# Shaping a minibinder against a HIRAN domain

Our target is a HIRAN domain-containing protein from Lacticaseibacillus, and the sequence may represent just one domain of it.

Target sequence: MTNSDWTPKPIDPPAVPFHFDPTNPTPAPTLFPRPGQQDILLTNHHIAGTMHVDDPEHLLDALTLGQQLTLVREHNSHDAFATRIDSADGKKIGYVPKGDNTIFARLLDAGLLVYAKVTYWETRGKWPYIRADFYLRA

Our starting minibinder, 92 residues long: SFEEIIKGFSKKQREIAKKMLEYVLKKGKNPEEAVDIAVALISAFIEAIREAAEKGDKEKVEELILFIRALVRLAIFLALQYEKKKKKEKKQ

Co-folded model of the target and the binder:
Amino acid sequence: MTNSDWTPKPIDPPAVPFHFDPTNPTPAPTLFPRPGQQDILLTNHHIAGTMHVDDPEHLLDALTLGQQLTLVREHNSHDAFATRIDSADGKKIGYVPKGDNTIFARLLDAGLLVYAKVTYWETRGKWPYIRADFYLRA
Amino acid sequence: SFEEIIKGFSKKQREIAKKMLEYVLKKGKNPEEAVDIAVALISAFIEAIREAAEKGDKEKVEELILFIRALVRLAIFLALQYEKKKKKEKKQ
Repeated sequence: MTNSDWTPKPIDPPAVPFHFDPTNPTPAPTLFPRPGQQDILLTNHHIAGTMHVDDPEHLLDALTLGQQLTLVREHNSHDAFATRIDSADGKKIGYVPKGDNTIFARLLDAGLLVYAKVTYWETRGKWPYIRADFYLRA
Repeated sequence: SFEEIIKGFSKKQREIAKKMLEYVLKKGKNPEEAVDIAVALISAFIEAIREAAEKGDKEKVEELILFIRALVRLAIFLALQYEKKKKKEKKQ
């Protein structure tokens, strides 16, 4: 009884169309803060696939610390949970790493707002290396 | 591991988080269902956070944030375990 006030009873999982639907990607969320809004830091990860963007040579040139990025579900025959990461202007930055992307994809498919903020970047050999904090907006 | 998922929680918070994570693992017949249950709990906790924030209950908001983080960590662990089993079964 003592934990019922703030630990609600579990609800059934969302229906199949919201659970896993690669043909209906989640729209880009609004990132402007609202009063009382909580931005929940989930984890810090590097961004995968940064050398496969349209212009990898200039990818790092425009980055700023704290730059907000959007997460977009992507149909991908190699990864059912593919989650693309875009700059605010819609340019592809890379992907959430495959080993860690399932929860992000399922949160997005459930209609929850997940986004990222750039925390660090450098050139590692030939590869653009970028790290970001990933947030869930409540 | 379970201890890594709840690292940094107070004693009271650890007990509640442990029951929550055990519920997810017991109700999930497999890792995929367990992740679905975790996402449903996260959704419910987001609603609880919004209510607590409107009431100015910062302690409850912070506690629910910790539980959401634990659920995300569990989901990542379960997804990695499922991928390992799927690859092992494919190679048999």

At the starting site, the binder's helices 3 and 4 lie against a target strand around I40 to L42 and a target helix bearing I103, R106 and L107. Nothing here is measured: every structure and binding effect is a computational prediction.

We compare each variant with the parent sequence, the best design so far. Labels such as L107 always mean target residues, while binder residues go by position.

## 1. Positions 23, 45 and 46

We begin with Y to W at position 23, F to L at position 45 and I to M at position 46. Computed binding goes down sharply. The tryptophan finds target I11 and P13, the leucine loses a faint touch on W6, and the methionine keeps isoleucine's partners, L112, L136 and A138. The pose shifts, but these contacts hardly explain the loss.

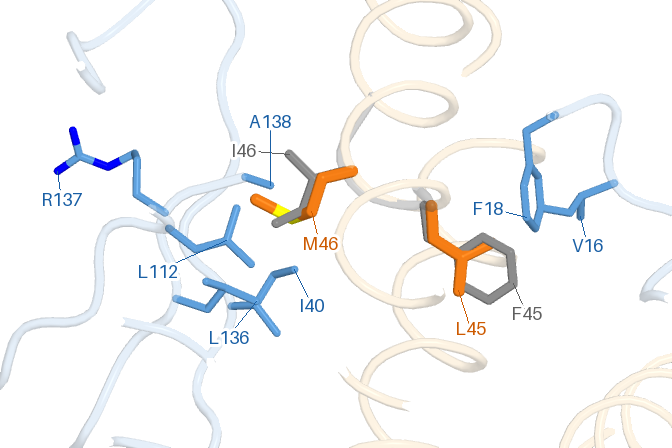
I to M at position 46 and F to L at position 45 near target L112, L136 and A138, with old side chains gray, new ones orange and target residues blue. Here and below, any dashes link polar atoms that lie close in one sampled model; the text counts only contacts that most of the models share.

## 2. Positions 50, 53 and 63

Take R to W at position 50, A to P at position 53 and E to A at position 63. This variant is expected to be a weaker binder. Tryptophan replaces a like-charge encounter with target R34 by packing on P33 and A138, and alanine settles against W6. Proline, however, loses a light contact with G36 and may distort helix 3.

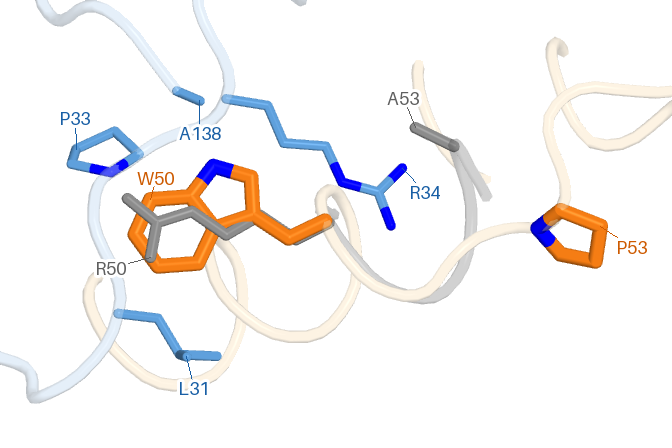
R to W at position 50 and A to P at position 53, with target P33, R34 and A138.

## 3. Positions 41 and 63

With L to V at position 41 and E to D at position 63, computed binding goes up. Valine meets target F18, where leucine had no steady partner, while aspartate gives up a marginal touch on W6. The shifted pose may suit that hydrophobic pairing, though we cannot separate the edits. Both enter the parent sequence.

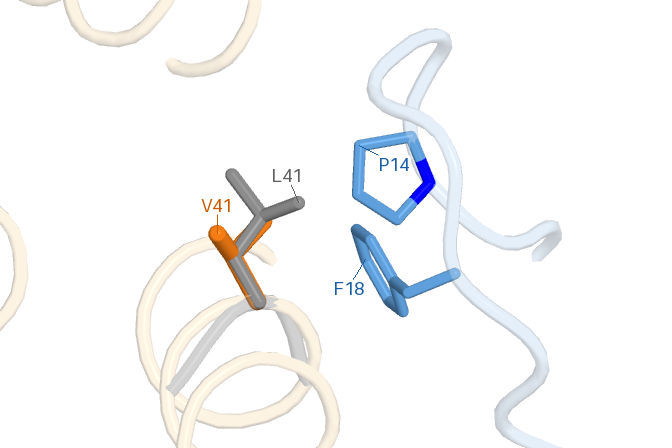
L to V at position 41, with target P14 and F18.

## 4. Positions 49 and 76

Next come I to V at position 49 and I to F at position 76, and we expect a weaker binder. Valine keeps target Q38 but loses A138. Phenylalanine spreads from I103 onto T43, D100 and F104. Broader contact need not mean better fit: the ring may crowd this patch.

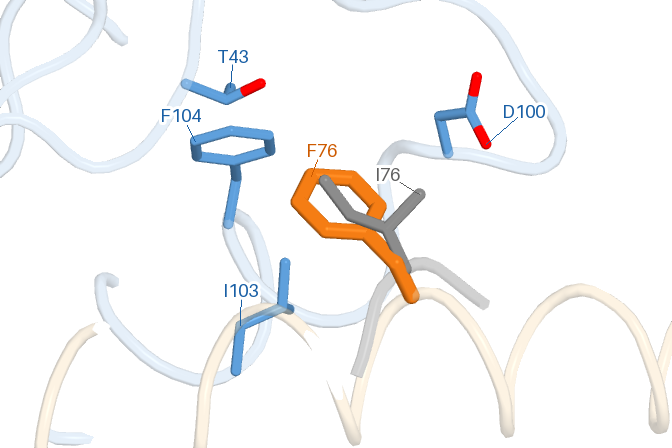
I to F at position 76, with target T43, D100, I103 and F104.

## 5. Positions 31, 37 and 42

Combine P to D at position 31, I to M at position 37 and I to V at position 42, and computed binding drops steeply. The first two lose only glancing contacts. Valine still meets target L107, perhaps less snugly than isoleucine, but the contacts leave so large a drop unexplained.

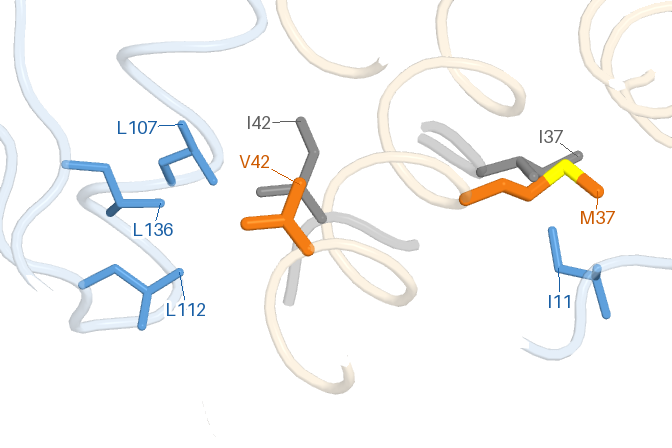
I to V at position 42 and I to M at position 37, with target I11, L107, L112 and L136.

## 6. Positions 53 and 79

A to R at position 53 and A to Q at position 79 give what is expected to be a stronger binder. The alanines simply rested on target G36 and T102. Arginine now hydrogen-bonds to Q38 and the G36 backbone. Glutamine bonds to the backbone of K98, N101 and T102, and to the side chains of N101 and T102. Long polar side chains seem suited to these exposed groups, and we keep both edits.

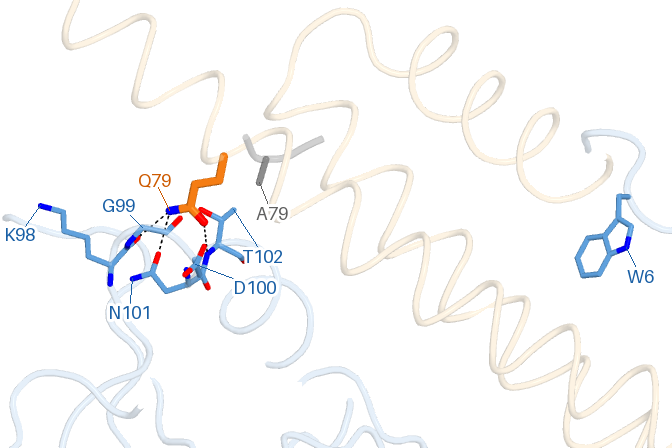
A to Q at position 79, with target K98 through T102.

## 7. Positions 35 and 37

Now consider V to Y at position 35 and I to V at position 37. Computed binding goes down. Tyrosine adds target T102 to valine's contact with R106, and position 37 stops brushing I11. As the pose shifts, the arginine at position 53 loses its bond to Q38, a possible cost.

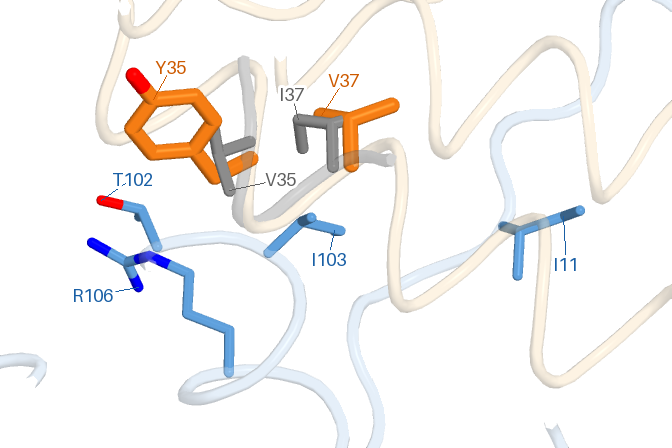
V to Y at position 35 and I to V at position 37, with target I11, T102 and R106.

## 8. Positions 16 and 60

After I to Q at position 16 and K to E at position 60, computed binding is about the same. Position 16, in helix 2, lets go of target N3 and W6, and position 60 no longer grazes D5. The target's N-terminal segment seems to contribute little through these positions. The parent sequence stays.

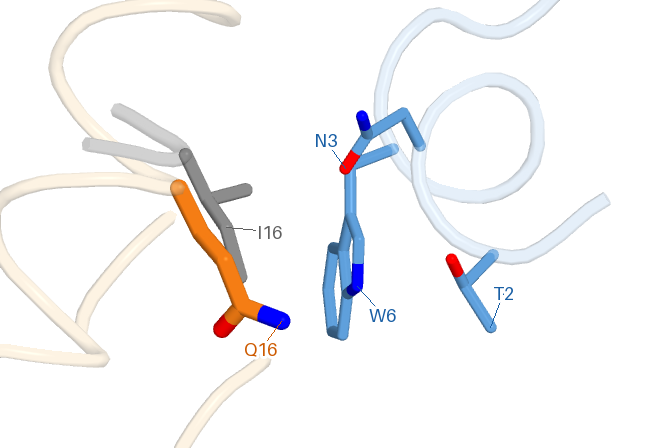
I to Q at position 16, with target T2, N3 and W6.

## 9. Positions 53, 69 and 80

Here we have R to G at position 53, R to L at position 69 and L to I at position 80. We expect a much weaker binder. Glycine forfeits the hydrogen bonds to target G36 and Q38. Leucine trades a bond to the L41 backbone for packing on L42, and position 80 stays peripheral. The binder takes a different pose, plausibly because it has lost polar anchors.

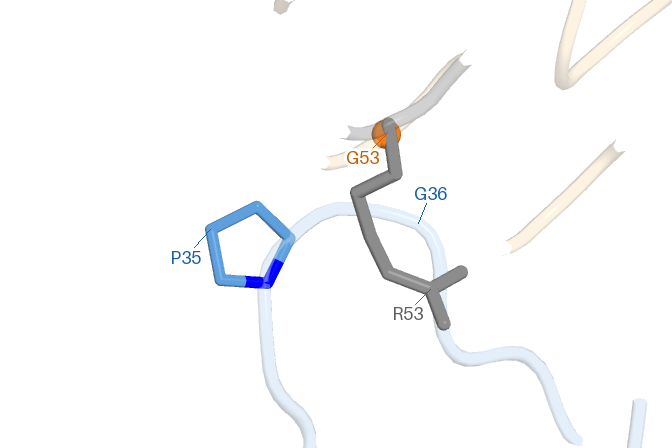
R to G at position 53, with target P35 and G36.

## 10. Positions 68 and 79

For I to D at position 68 and Q to S at position 79, computed binding falls. Aspartate puts a charge where isoleucine packed against target I40, and scarcely makes contact. Serine, apparently too short, loses glutamine's hydrogen bonds around N101 and T102. Either could account for the different pose.

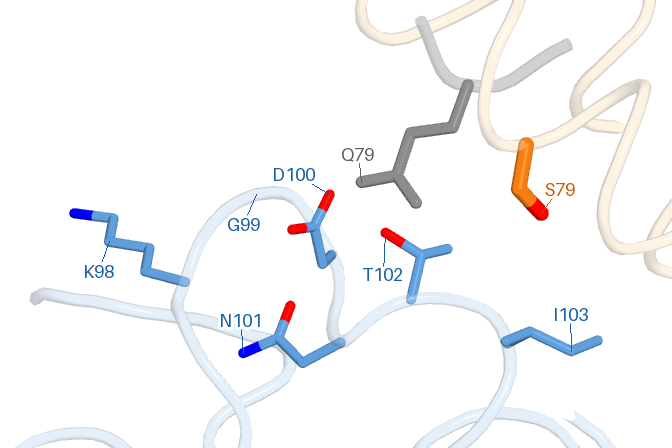
Q to S at position 79, with target K98 through I103.

## 11. Positions 31, 65 and 73

Try P to F at position 31, I to M at position 65 and R to Q at position 73. Computed binding rises. Phenylalanine gains target T102, methionine extends from I40 to Q38, and glutamine bonds to the L42 backbone, where arginine had no steady contact. Position 53 also bonds to the A138 backbone, while position 69 swaps its hydrogen bond for packing. Closer coverage of the strand may help, and all three edits carry forward.

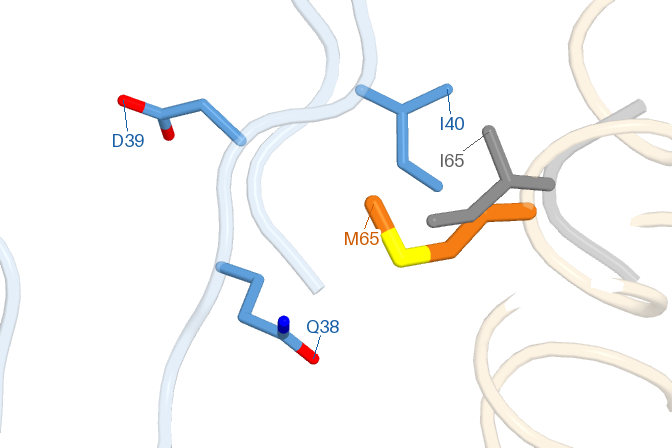
I to M at position 65, with target Q38, D39 and I40.

## 12. Positions 42 and 79

Pair I to L at position 42 with Q to Y at position 79, and the variant is expected to be a far weaker binder. Leucine leaves target L107 for L112 and L136. Tyrosine packs on T102 and I103 and bonds to the G99 backbone, but loses glutamine's network. Like serine, it seems a poor substitute for the amide, though the leucine may also matter.

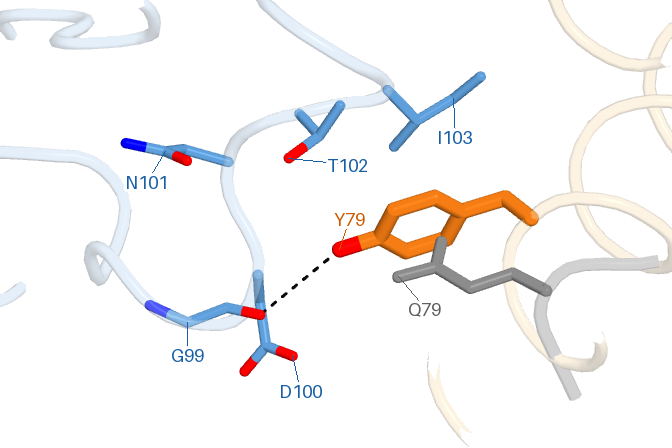
Q to Y at position 79, with target G99 through I103.

## 13. Positions 32 and 49

E to L at position 32 and I to Y at position 49 leave computed binding essentially unchanged. Faint contacts become real packing, leucine on target F81 and tyrosine on I40 and A138. Added hydrophobic contact here brings no evident gain, so neither edit is kept.

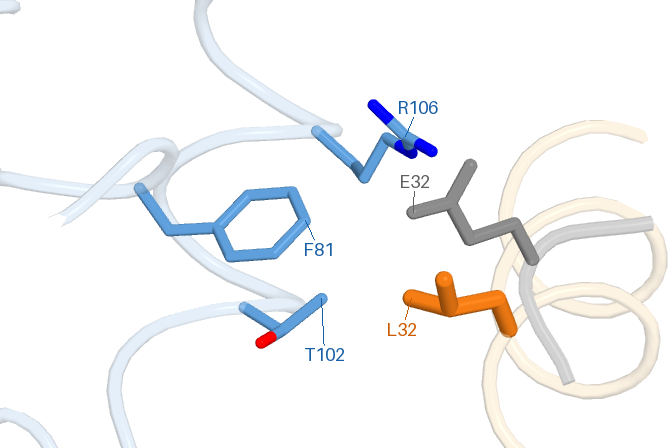
E to L at position 32, with target F81, T102 and R106.

## 14. Positions 39, 42 and 72

Next are V to E at position 39, I to L at position 42 and V to W at position 72. Computed binding goes down a long way. In the parent sequence, these positions cover target R106, L107, L42 and I103. The variant cannot be placed reliably, so its contacts are unknown. Charge and bulk may both disrupt this largely hydrophobic center.

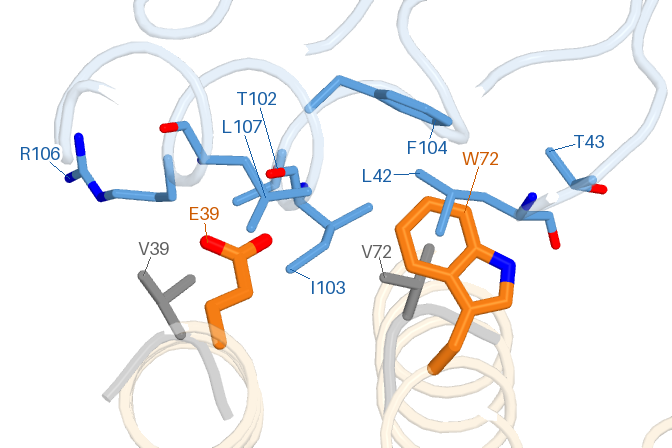
V to W at position 72 and V to E at position 39, laid onto the parent's pose beside target L42, I103, R106 and L107.

## 15. Positions 16 and 69

With I to T at position 16 and R to K at position 69, computed binding holds roughly level. Threonine releases target N3 and W6, again suggesting that this contact is dispensable. Lysine retains arginine's packing on L41, though not on L42. We stay with the parent sequence.

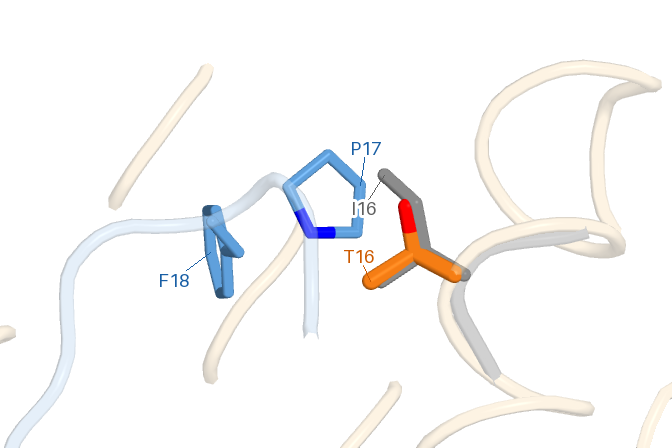
I to T at position 16, with target P17 and F18.

## 16. Positions 32 and 49

We return to these positions with E to Q at position 32 and I to K at position 49. A much weaker binder is expected. Glutamine moves from the edge of target F81 onto R106. Lysine replaces light contacts with I40 and A138 by backbone hydrogen bonds to G36 and A138. Those may not repay the cost of confining a charge, and positions 31 and 35 also lose packing on the target helix.

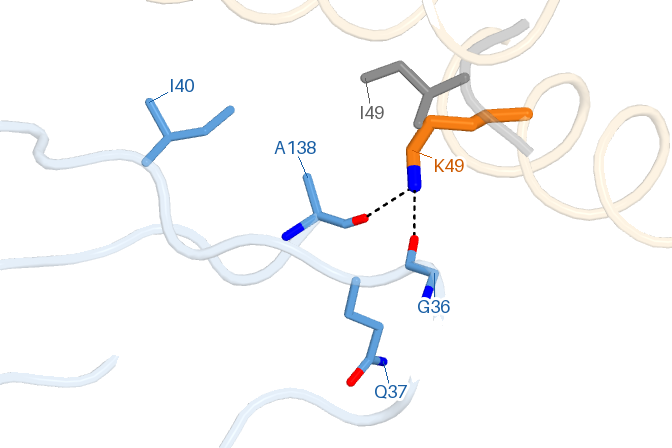
I to K at position 49, with target G36, Q37, I40 and A138.

## 17. Positions 17 and 46

A to M at position 17 and I to L at position 46 barely move computed binding. Position 17 still has no steady partner. Leucine keeps target L112 and adds L136 and A138, so this hydrophobic patch seems to accept either shape. The parent sequence stands.

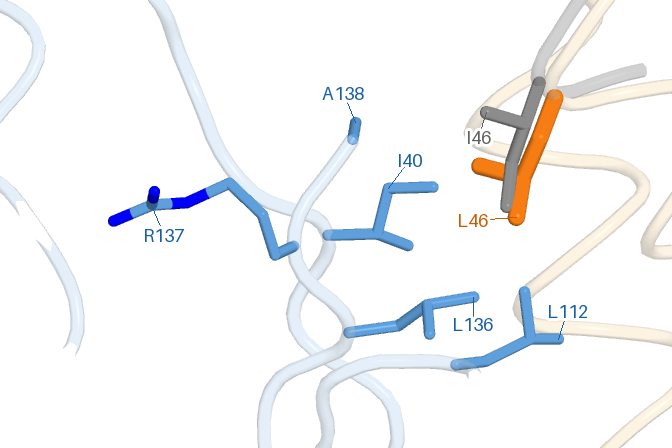
I to L at position 46, with target L112, L136 and A138.

## What this target wants

The best design is variant 11, which also carries the edits from variants 3 and 6. It is expected to be a far stronger binder than the start, with a confidently predicted interface.

Final sequence: SFEEIIKGFSKKQREIAKKMLEYVLKKGKNFEEAVDIAVAVISAFIEAIREAREKGDKEKVEDLMLFIRALVQLAIFLQLQYEKKKKKEKKQ

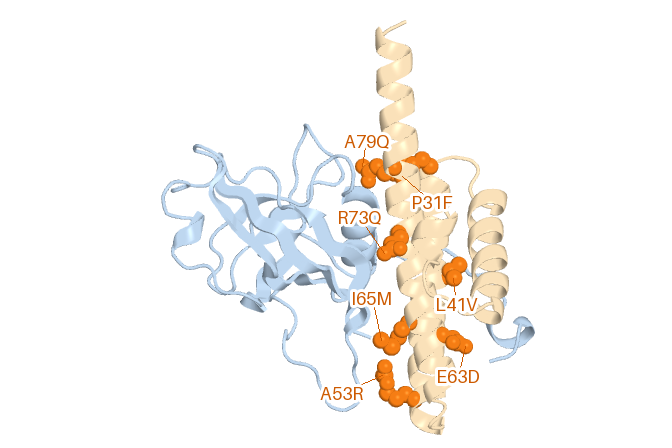
The final complex, with the target pale blue, the binder pale orange and side chains that differ from the start as orange spheres.

Because the edits came in groups, our lessons about single positions are inferences. The predictions favor an aliphatic center: V at positions 35, 39 and 72 and I at positions 42, 46, 68 and 76, covering target I40, L42, I103, F104, L107 and L112. Around it, the best design has F at position 31 on T102, M at position 65 on Q38 and I40, and D at position 36 in a salt bridge with R106.

They also favor polar side chains that reach the target's backbone: R at position 53 for G36 and A138, Q at position 73 for L42, and Q at position 79 for K98, N101 and T102. Position 16 appears tolerant, and position 69 accepts R or K.

The predictions argue against charges at positions 39, 49 and 68, aromatic bulk at positions 35, 72 and 76, reshaping position 42, and giving up the hydrogen bonds at positions 53 and 79.